# Minibinder design against a Methylibium phasin domain-containing protein

Target sequence: MAAETPVNLQDILQAFEAWEAVAAEYKRLLQTTASLGADMNWTVMSELIDRMSDARERWLDMSQRYCDEMAQLKFSGSTK

Starting binder sequence: MPSEDEAAQRERARRFLARVTDEFFEQMVRFYRVFSGNAPETGEDLELLIRYYRRMMRAYEKIVEFKDELLR

Predicted structure:
């Protein structure tokens, strides 16, 4: 049960790095498919792109929550 | 007999995808370098971050559009 805890910058960086890791796997598959020259493995490719999208959405959601929390603190009269 | 034009179009599509993926990864690395250091401290850093973000997202959207067209 995570969710309502404050998001810090380390969490955002980890989410970005997870997205980067899936993107690297996707790039490697694309390069391997080009080298073999035959069939694009569309099932694996589609699954990797879906996982890239999930990781991207998670990173964007964490970034949005962080920005919302920072804006809330500024509007409440807290420090910058 | 039908495949020569299709094979050529698929080869062009594969080269296009590889190029967009390379650009996506390059922008991603540039974005990460600015983002992972510190929060943007100057207006120039913020403008770079936004520029790399937009280019990264644009390249990513082309990857998704390409997938959607081929799997459709």
């Amino acid at each position: 049960m995570a969710a309502e805890t404050p998001v810090n910058l380390q969490d955002i960086l980890q989410a970005f790095e997870a997205w980067e890791a899936v993107a690297a796997e996707y790039k490697r598959l694309l390069q391997t498919t080009a080298s073999l020259g035959a069939d694009m493995n569309w099932t694996v490719m589609s699954e990797l792109i879906d996982r890239m999208s999930d990781a991207r959405e998670r990173w964007l959601d964490m970034s949005q929550r962080y920005c919302d929390e920072m804006a809330q603190l500024k509007f409440s009269g807290s420090t910058k | 007999m039908p495949s020569e034009d299709e094979a050529a179009q698929r080869e062009r599509a594969r080269r296009f995808l590889a190029r967009v993926t390379d650009e996506f990864f390059e922008q991603m690395v540039r974005f990460y370098r600015v983002f992972s250091g510190n929060a943007p401290e100057t207006g120039e850093d913020l403008e770079l971050l936004i520029r790399y973000y937009r280019r990264m997202m644009r390249a990513y959207e082309k990857i998704v559009e390409f997938k959607d067209e081929l799997l459709r």

All structures and outcomes described here were predicted by a model, not measured in an experiment.

## Helix contacts around target W19 and Y26

Introducing F24V+F25Y into the starting binder lowered its predicted affinity. In the binder's first helix, F24 had rested against target W19, and F25 against target A23, A24 and K27. The variant could not be placed reliably on the target. Valine may have left a gap, or the added hydroxyl may have fitted poorly; neither substitution was kept.

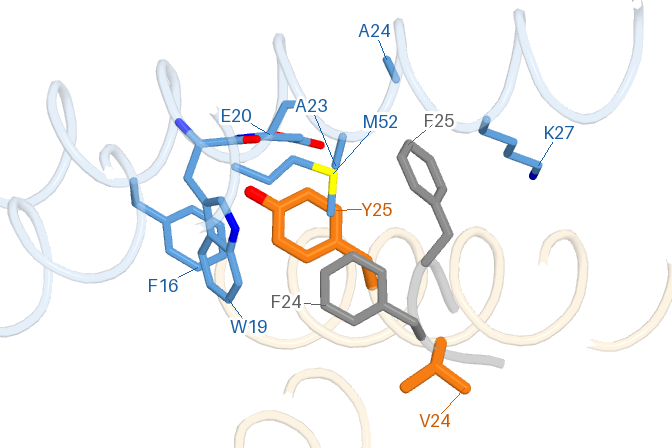
F24V+F25Y overlaid on the earlier pose near target W19, A23, A24 and K27, with old side chains gray, new ones orange and target residues blue. Here and below, any dashes link polar atoms that lie close in one sampled model; the description keeps to bonds found in a majority of the models.

Per the model, I63V probably impaired recognition of the target. I63, in the binder's second helix, had touched target Y26, and no dependable complex emerged with valine. Losing a methyl group plausibly loosened the fit against that ring. The starting binder remained the best design so far.

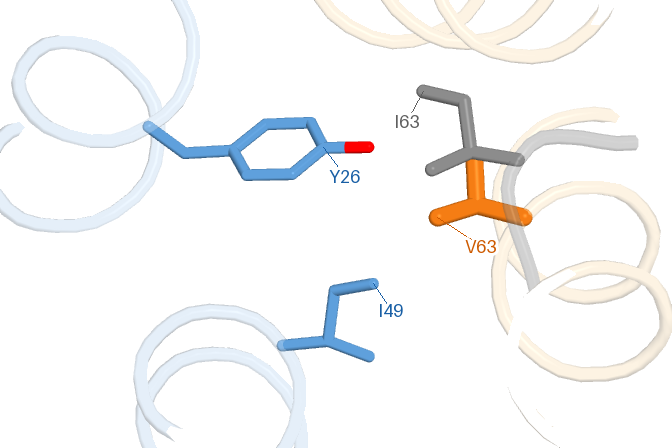
I63V beside target Y26 and I49.

R10Q improved predicted binding and was carried forward. Neither arginine nor glutamine at this first-helix position made a lasting contact with the target. Elsewhere, binder F66 gained a contact with target W42, so the benefit may have been indirect, though the contacts did not show how it arose.

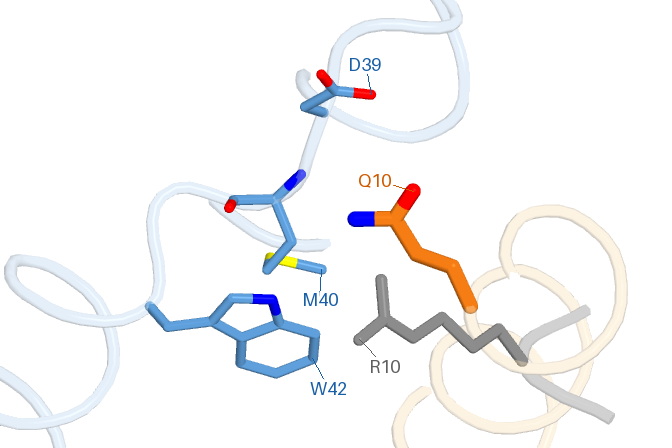
R10Q with target D39, M40 and W42.

Compared with the best design so far, now carrying R10Q, F24Y was predicted to bind far worse. Binder F24 had lain against target W19, and the tyrosine design had no reliable placement. Since only a hydroxyl was added, the site probably lacked either room for it or a hydrogen-bond partner. F24 stayed.

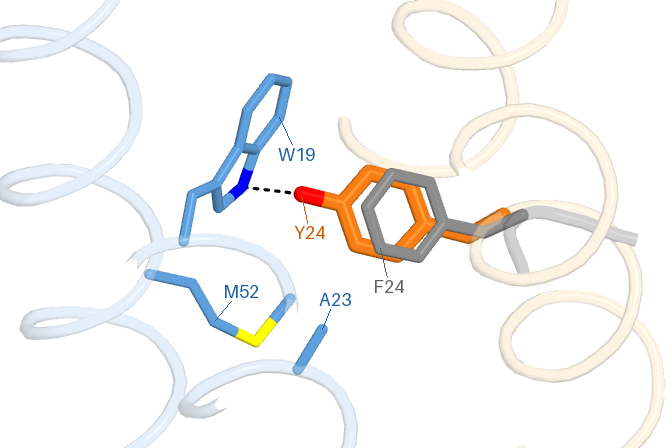
F24Y among target W19, A23 and M52.

## The loop and the helix faces on either side

The A39P variant's affinity was estimated to be close to that of the best design so far. Neither alanine nor proline at this binder loop position engaged the target consistently. The loop apparently tolerated the more rigid residue, but the substitution was not adopted.

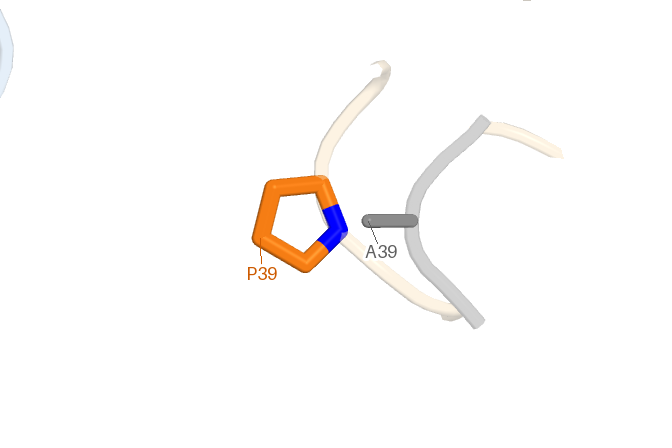
A39P in the binder loop, with no target residue near enough to draw.

With F25I+L70Q, the binder was predicted to hold the target far more loosely, and the pair was dropped. Binder F25 had covered target A23, A24 and K27, while binder L70, near the end of the second helix, had met target W42. The model found no convincing arrangement for the variant. Losing the flat ring or putting a polar amide beside tryptophan could each have been responsible.

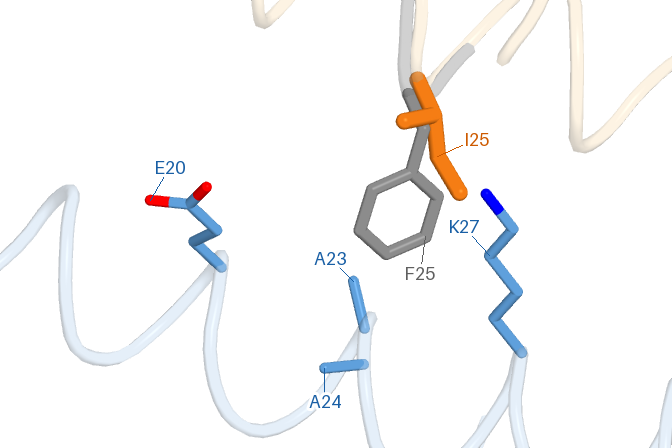
F25I overlaid on the earlier pose near target E20, A23, A24 and K27.

Introducing Y53W+M57Q into the second helix lowered predicted affinity. Binder Y53 had touched target W59; tryptophan kept that contact, reached target L60 and Q64, and hydrogen-bonded to target S63. Binder M57 had nestled among target W19, R56 and W59, whereas glutamine hydrogen-bonded to target R56 and touched target L60. Further contacts appeared elsewhere, including binder F35 with target Y66. The lost packing between methionine and the target tryptophans may have outweighed these gains, but the substitutions were not tested separately. Neither was kept.

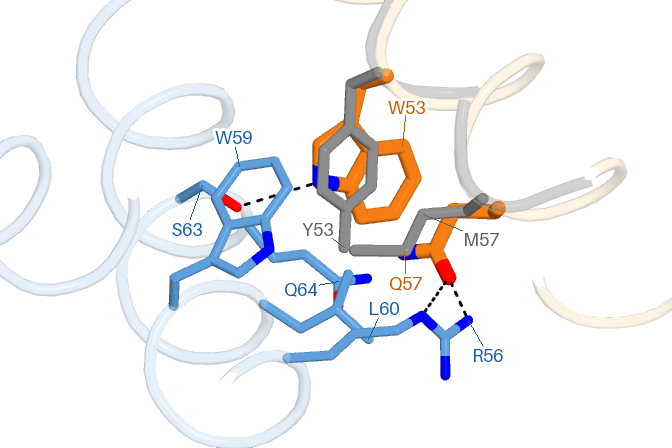
Y53W+M57Q near target R56, W59, L60, S63 and Q64, with the old binder overlaid on the new pose.

According to the model, Y32V probably impaired recognition severely. In the first helix, Y32 had spanned target L13, F16 and E17 and hydrogen-bonded to E17. The valine design gave no trustworthy complex and was discarded. A short, branched side chain cannot form that bond and presumably covered less of the patch.

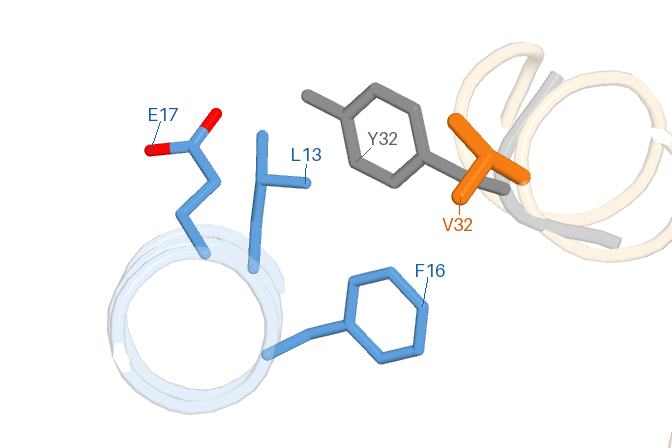
Y32V beside target L13, F16 and E17.

Q10L+F24L greatly weakened predicted binding and was not kept. Binder Q10 had made no persistent contact, while binder F24 had met target W19; the variant's position was uncertain. Loss of the aromatic pairing seemed the likelier cause, but position 10 had already mattered without a stable contact, so Q10L could not be excluded.

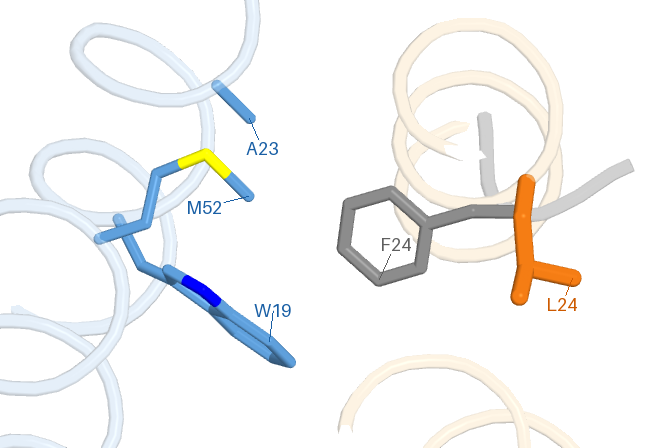
F24L overlaid on the earlier pose near target W19, A23 and M52.

## Around the acidic target residues D50 and E17

Against the best design so far, K67E was computed to bind far worse and was rejected. Late in the second helix, K67 had lain along target S46 and I49 and formed a salt bridge with target D50. No reliable complex was obtained with glutamate, which probably replaced that attraction with repulsion.

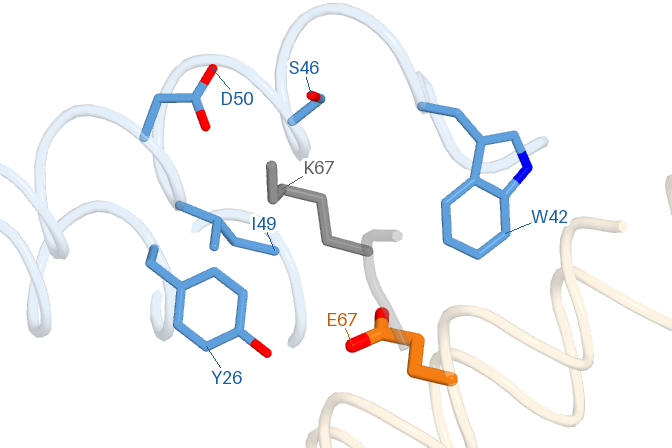
K67E overlaid on the earlier pose near target S46, I49 and D50.

The N38G+K67R variant's affinity was estimated to be higher than that of the best design so far. Arginine preserved lysine's contacts, including the salt bridge to target D50, and added hydrogen bonds to the side chain and backbone of target S46. Binder A13 also gained contact with target W42, and binder R14 with target A34. Loop position 38 had no stable contact before or after. Arginine's broad, hydrogen-donating end offered a plausible explanation, although glycine could have helped the loop turn. Both substitutions were carried forward with R10Q.

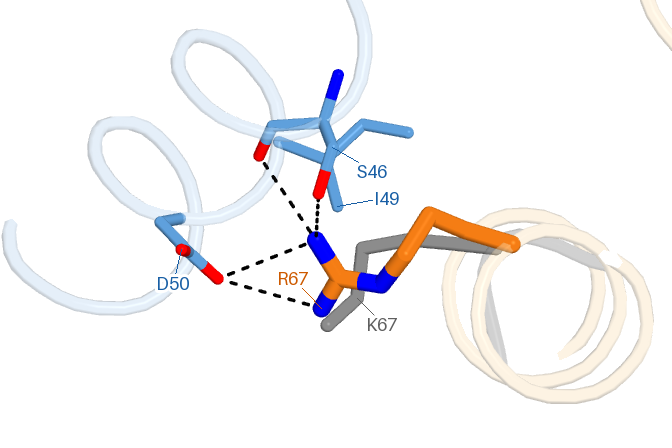
K67R beside target S46, I49 and D50.

With Y32D+M57S, the updated binder was predicted to bind far more loosely. Binder Y32 had covered target L13, F16 and E17, and binder M57 had sat among target W19, R56, W59 and L60. The design could not be positioned with confidence and was dropped. Aspartate may have been repelled by target E17, and serine may have left a largely hydrophobic site unfilled.

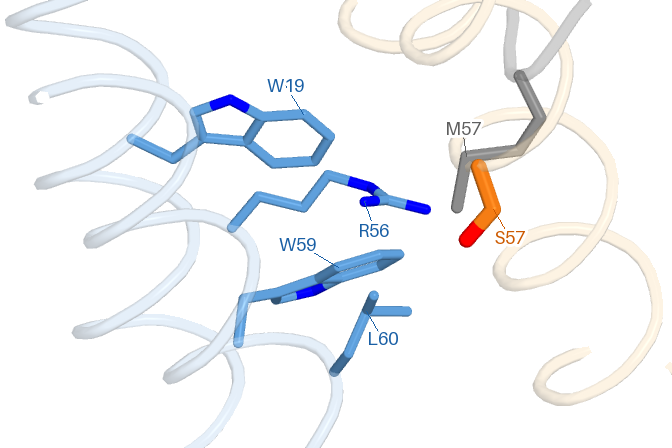
M57S among target W19, R56, W59 and L60.

Introducing Y32R kept predicted affinity about the same. Arginine gave up tyrosine's contact with target L13, but lay against target F16, E17 and E20 and formed salt bridges with both glutamates. Binder A13 lost its contact with target W42. Taken with the valine and aspartate designs, this suggested that position 32 needed a long side chain able to donate a hydrogen bond to target E17. Y32 was retained.

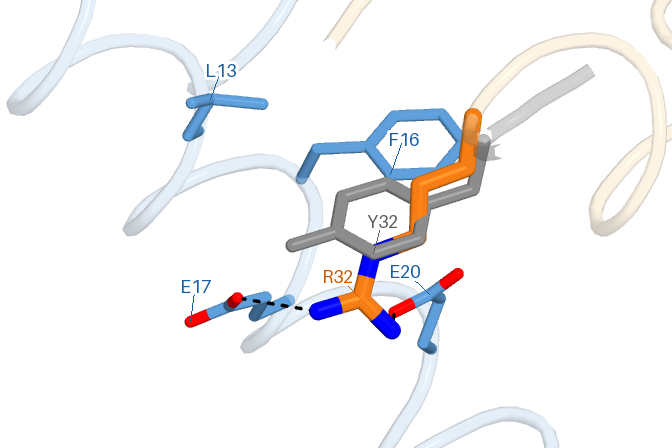
Y32R with target L13, F16, E17 and E20.

## Packing from target L30 to W59

Per the model, L17I+F25D probably impaired recognition greatly. In the first helix, L17 had touched target L30 and W42, and F25 had touched target A24 and K27. The variant's binding mode was unresolved. Isoleucine's different branching may have spoiled the fit, or aspartate may have been a poor replacement for a nonpolar ring despite the nearby lysine. Neither was kept.

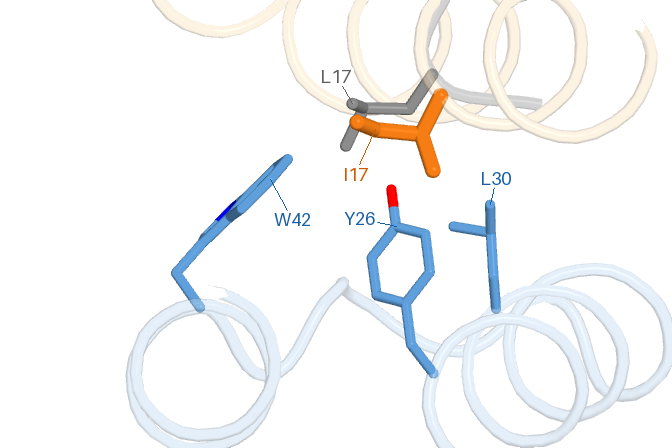
L17I overlaid on the earlier pose near target Y26, L30 and W42.

Y60F improved predicted binding and joined the best design so far. In the second helix, Y60 had contacted target W19, M52 and R56 and hydrogen-bonded to the side chain and backbone of target S53. Phenylalanine kept the packing and touched S53 without those bonds, while binder A13 lost contact with target W42. The hydroxyl's bonds may not have repaid the cost of removing it from water.

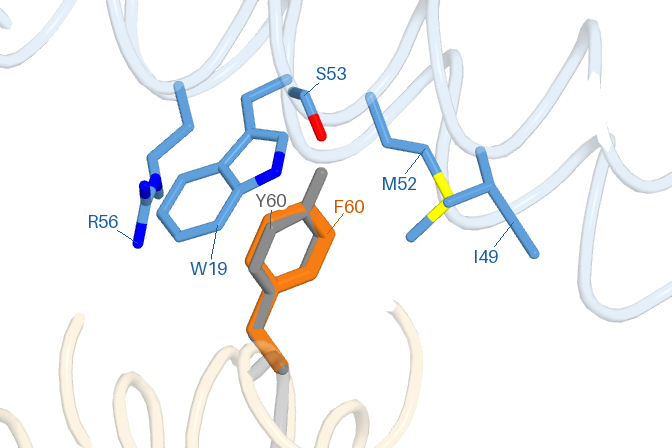
Y60F among target W19, M52, S53 and R56.

Relative to that design, R14L+Y53R was predicted to bind far worse and was not adopted. In the first helix, R14 had by then no stable contact, whereas leucine reached target T33 and M40. Binder R53 kept tyrosine's contact with target W59, added target L60 and Q64, and hydrogen-bonded to target S63 and Q64. Binder L46 and L49 gained target M70 and C67, respectively, but binder F35 traded target I12 and L13 for L9, suggesting a shifted fit.

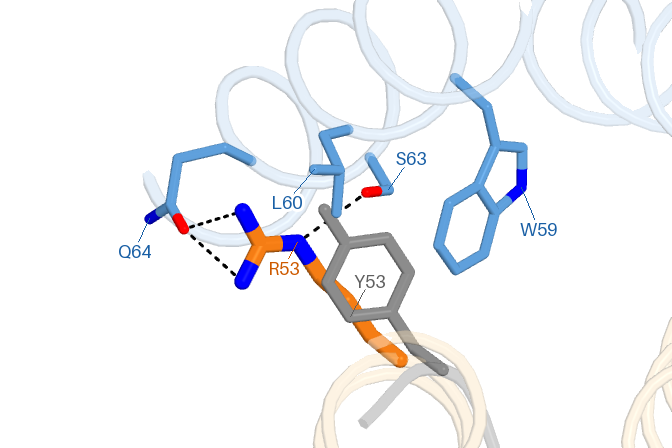
Y53R from the R14L+Y53R design near target W59, L60, S63 and Q64, with the old binder overlaid on the new pose.

The affinity of the variant with Y53R alone was estimated to be far lower than that of the best design so far, so R14L was not needed for a large loss. Where tyrosine had touched only target W59, arginine again added target L60 and Q64, with hydrogen bonds to target S63, Q64 and the L60 backbone. Contacts also appeared elsewhere, including binder P40 with target Y66. These gains did not explain the result; a charge beside target W59 may have been costly to bury. Y53 stayed.

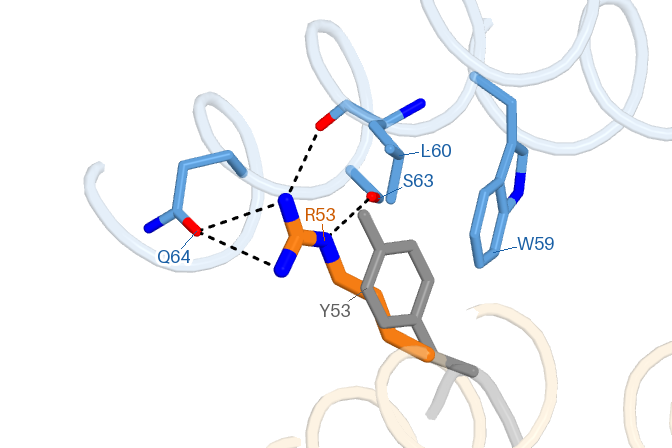
Y53R alone near target W59, L60, S63 and Q64, with the old binder overlaid on the new pose.

## The whole interface

The best design overall carried R10Q+N38G+Y60F+K67R. It was predicted to bind far better than the starting binder, with a confidently modelled interface.

Final binder sequence: MPSEDEAAQQERARRFLARVTDEFFEQMVRFYRVFSGGAPETGEDLELLIRYYRRMMRAFEKIVEFRDELLR

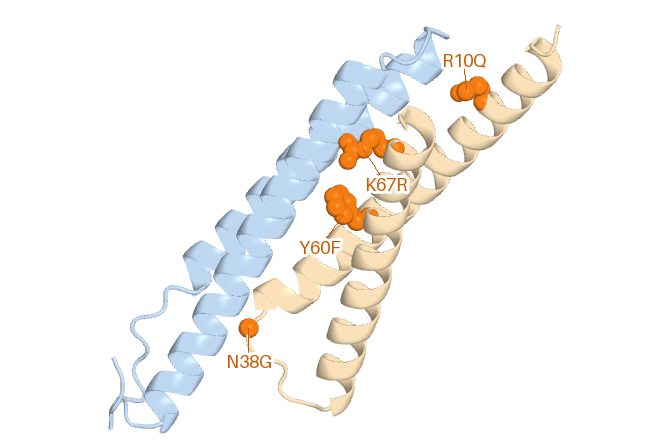
The final complex, with the target pale blue, the binder pale orange and side chains that differ from the start as orange spheres.

The predictions favored a broad hydrophobic face across both binder helices. Around target W19, they preferred phenylalanine to tyrosine at binder positions 24 and 60. Binder Y53 suited target W59, and isoleucine at binder position 63 suited target Y26. Binder L17, F25, M57 and L70 also appeared worth preserving as bulky nonpolar residues, though each was changed only alongside another substitution. Binder T21, M28, F31, F35, S36, M56 and F66 completed the interface but were never varied.

Near the target's acidic residues, the predictions favored long hydrogen-bond donors: tyrosine or arginine at binder position 32 for target E17, and a positive residue at position 67 for target D50, with arginine doing best in combination with N38G. Away from the contacts, they favored glutamine over arginine at binder position 10.

They disfavored shrinking binder positions 32 or 63, adding a hydroxyl at 24, reversing the charge at 67 and placing arginine at 53. Additional contacts or hydrogen bonds alone were no assurance of stronger predicted binding.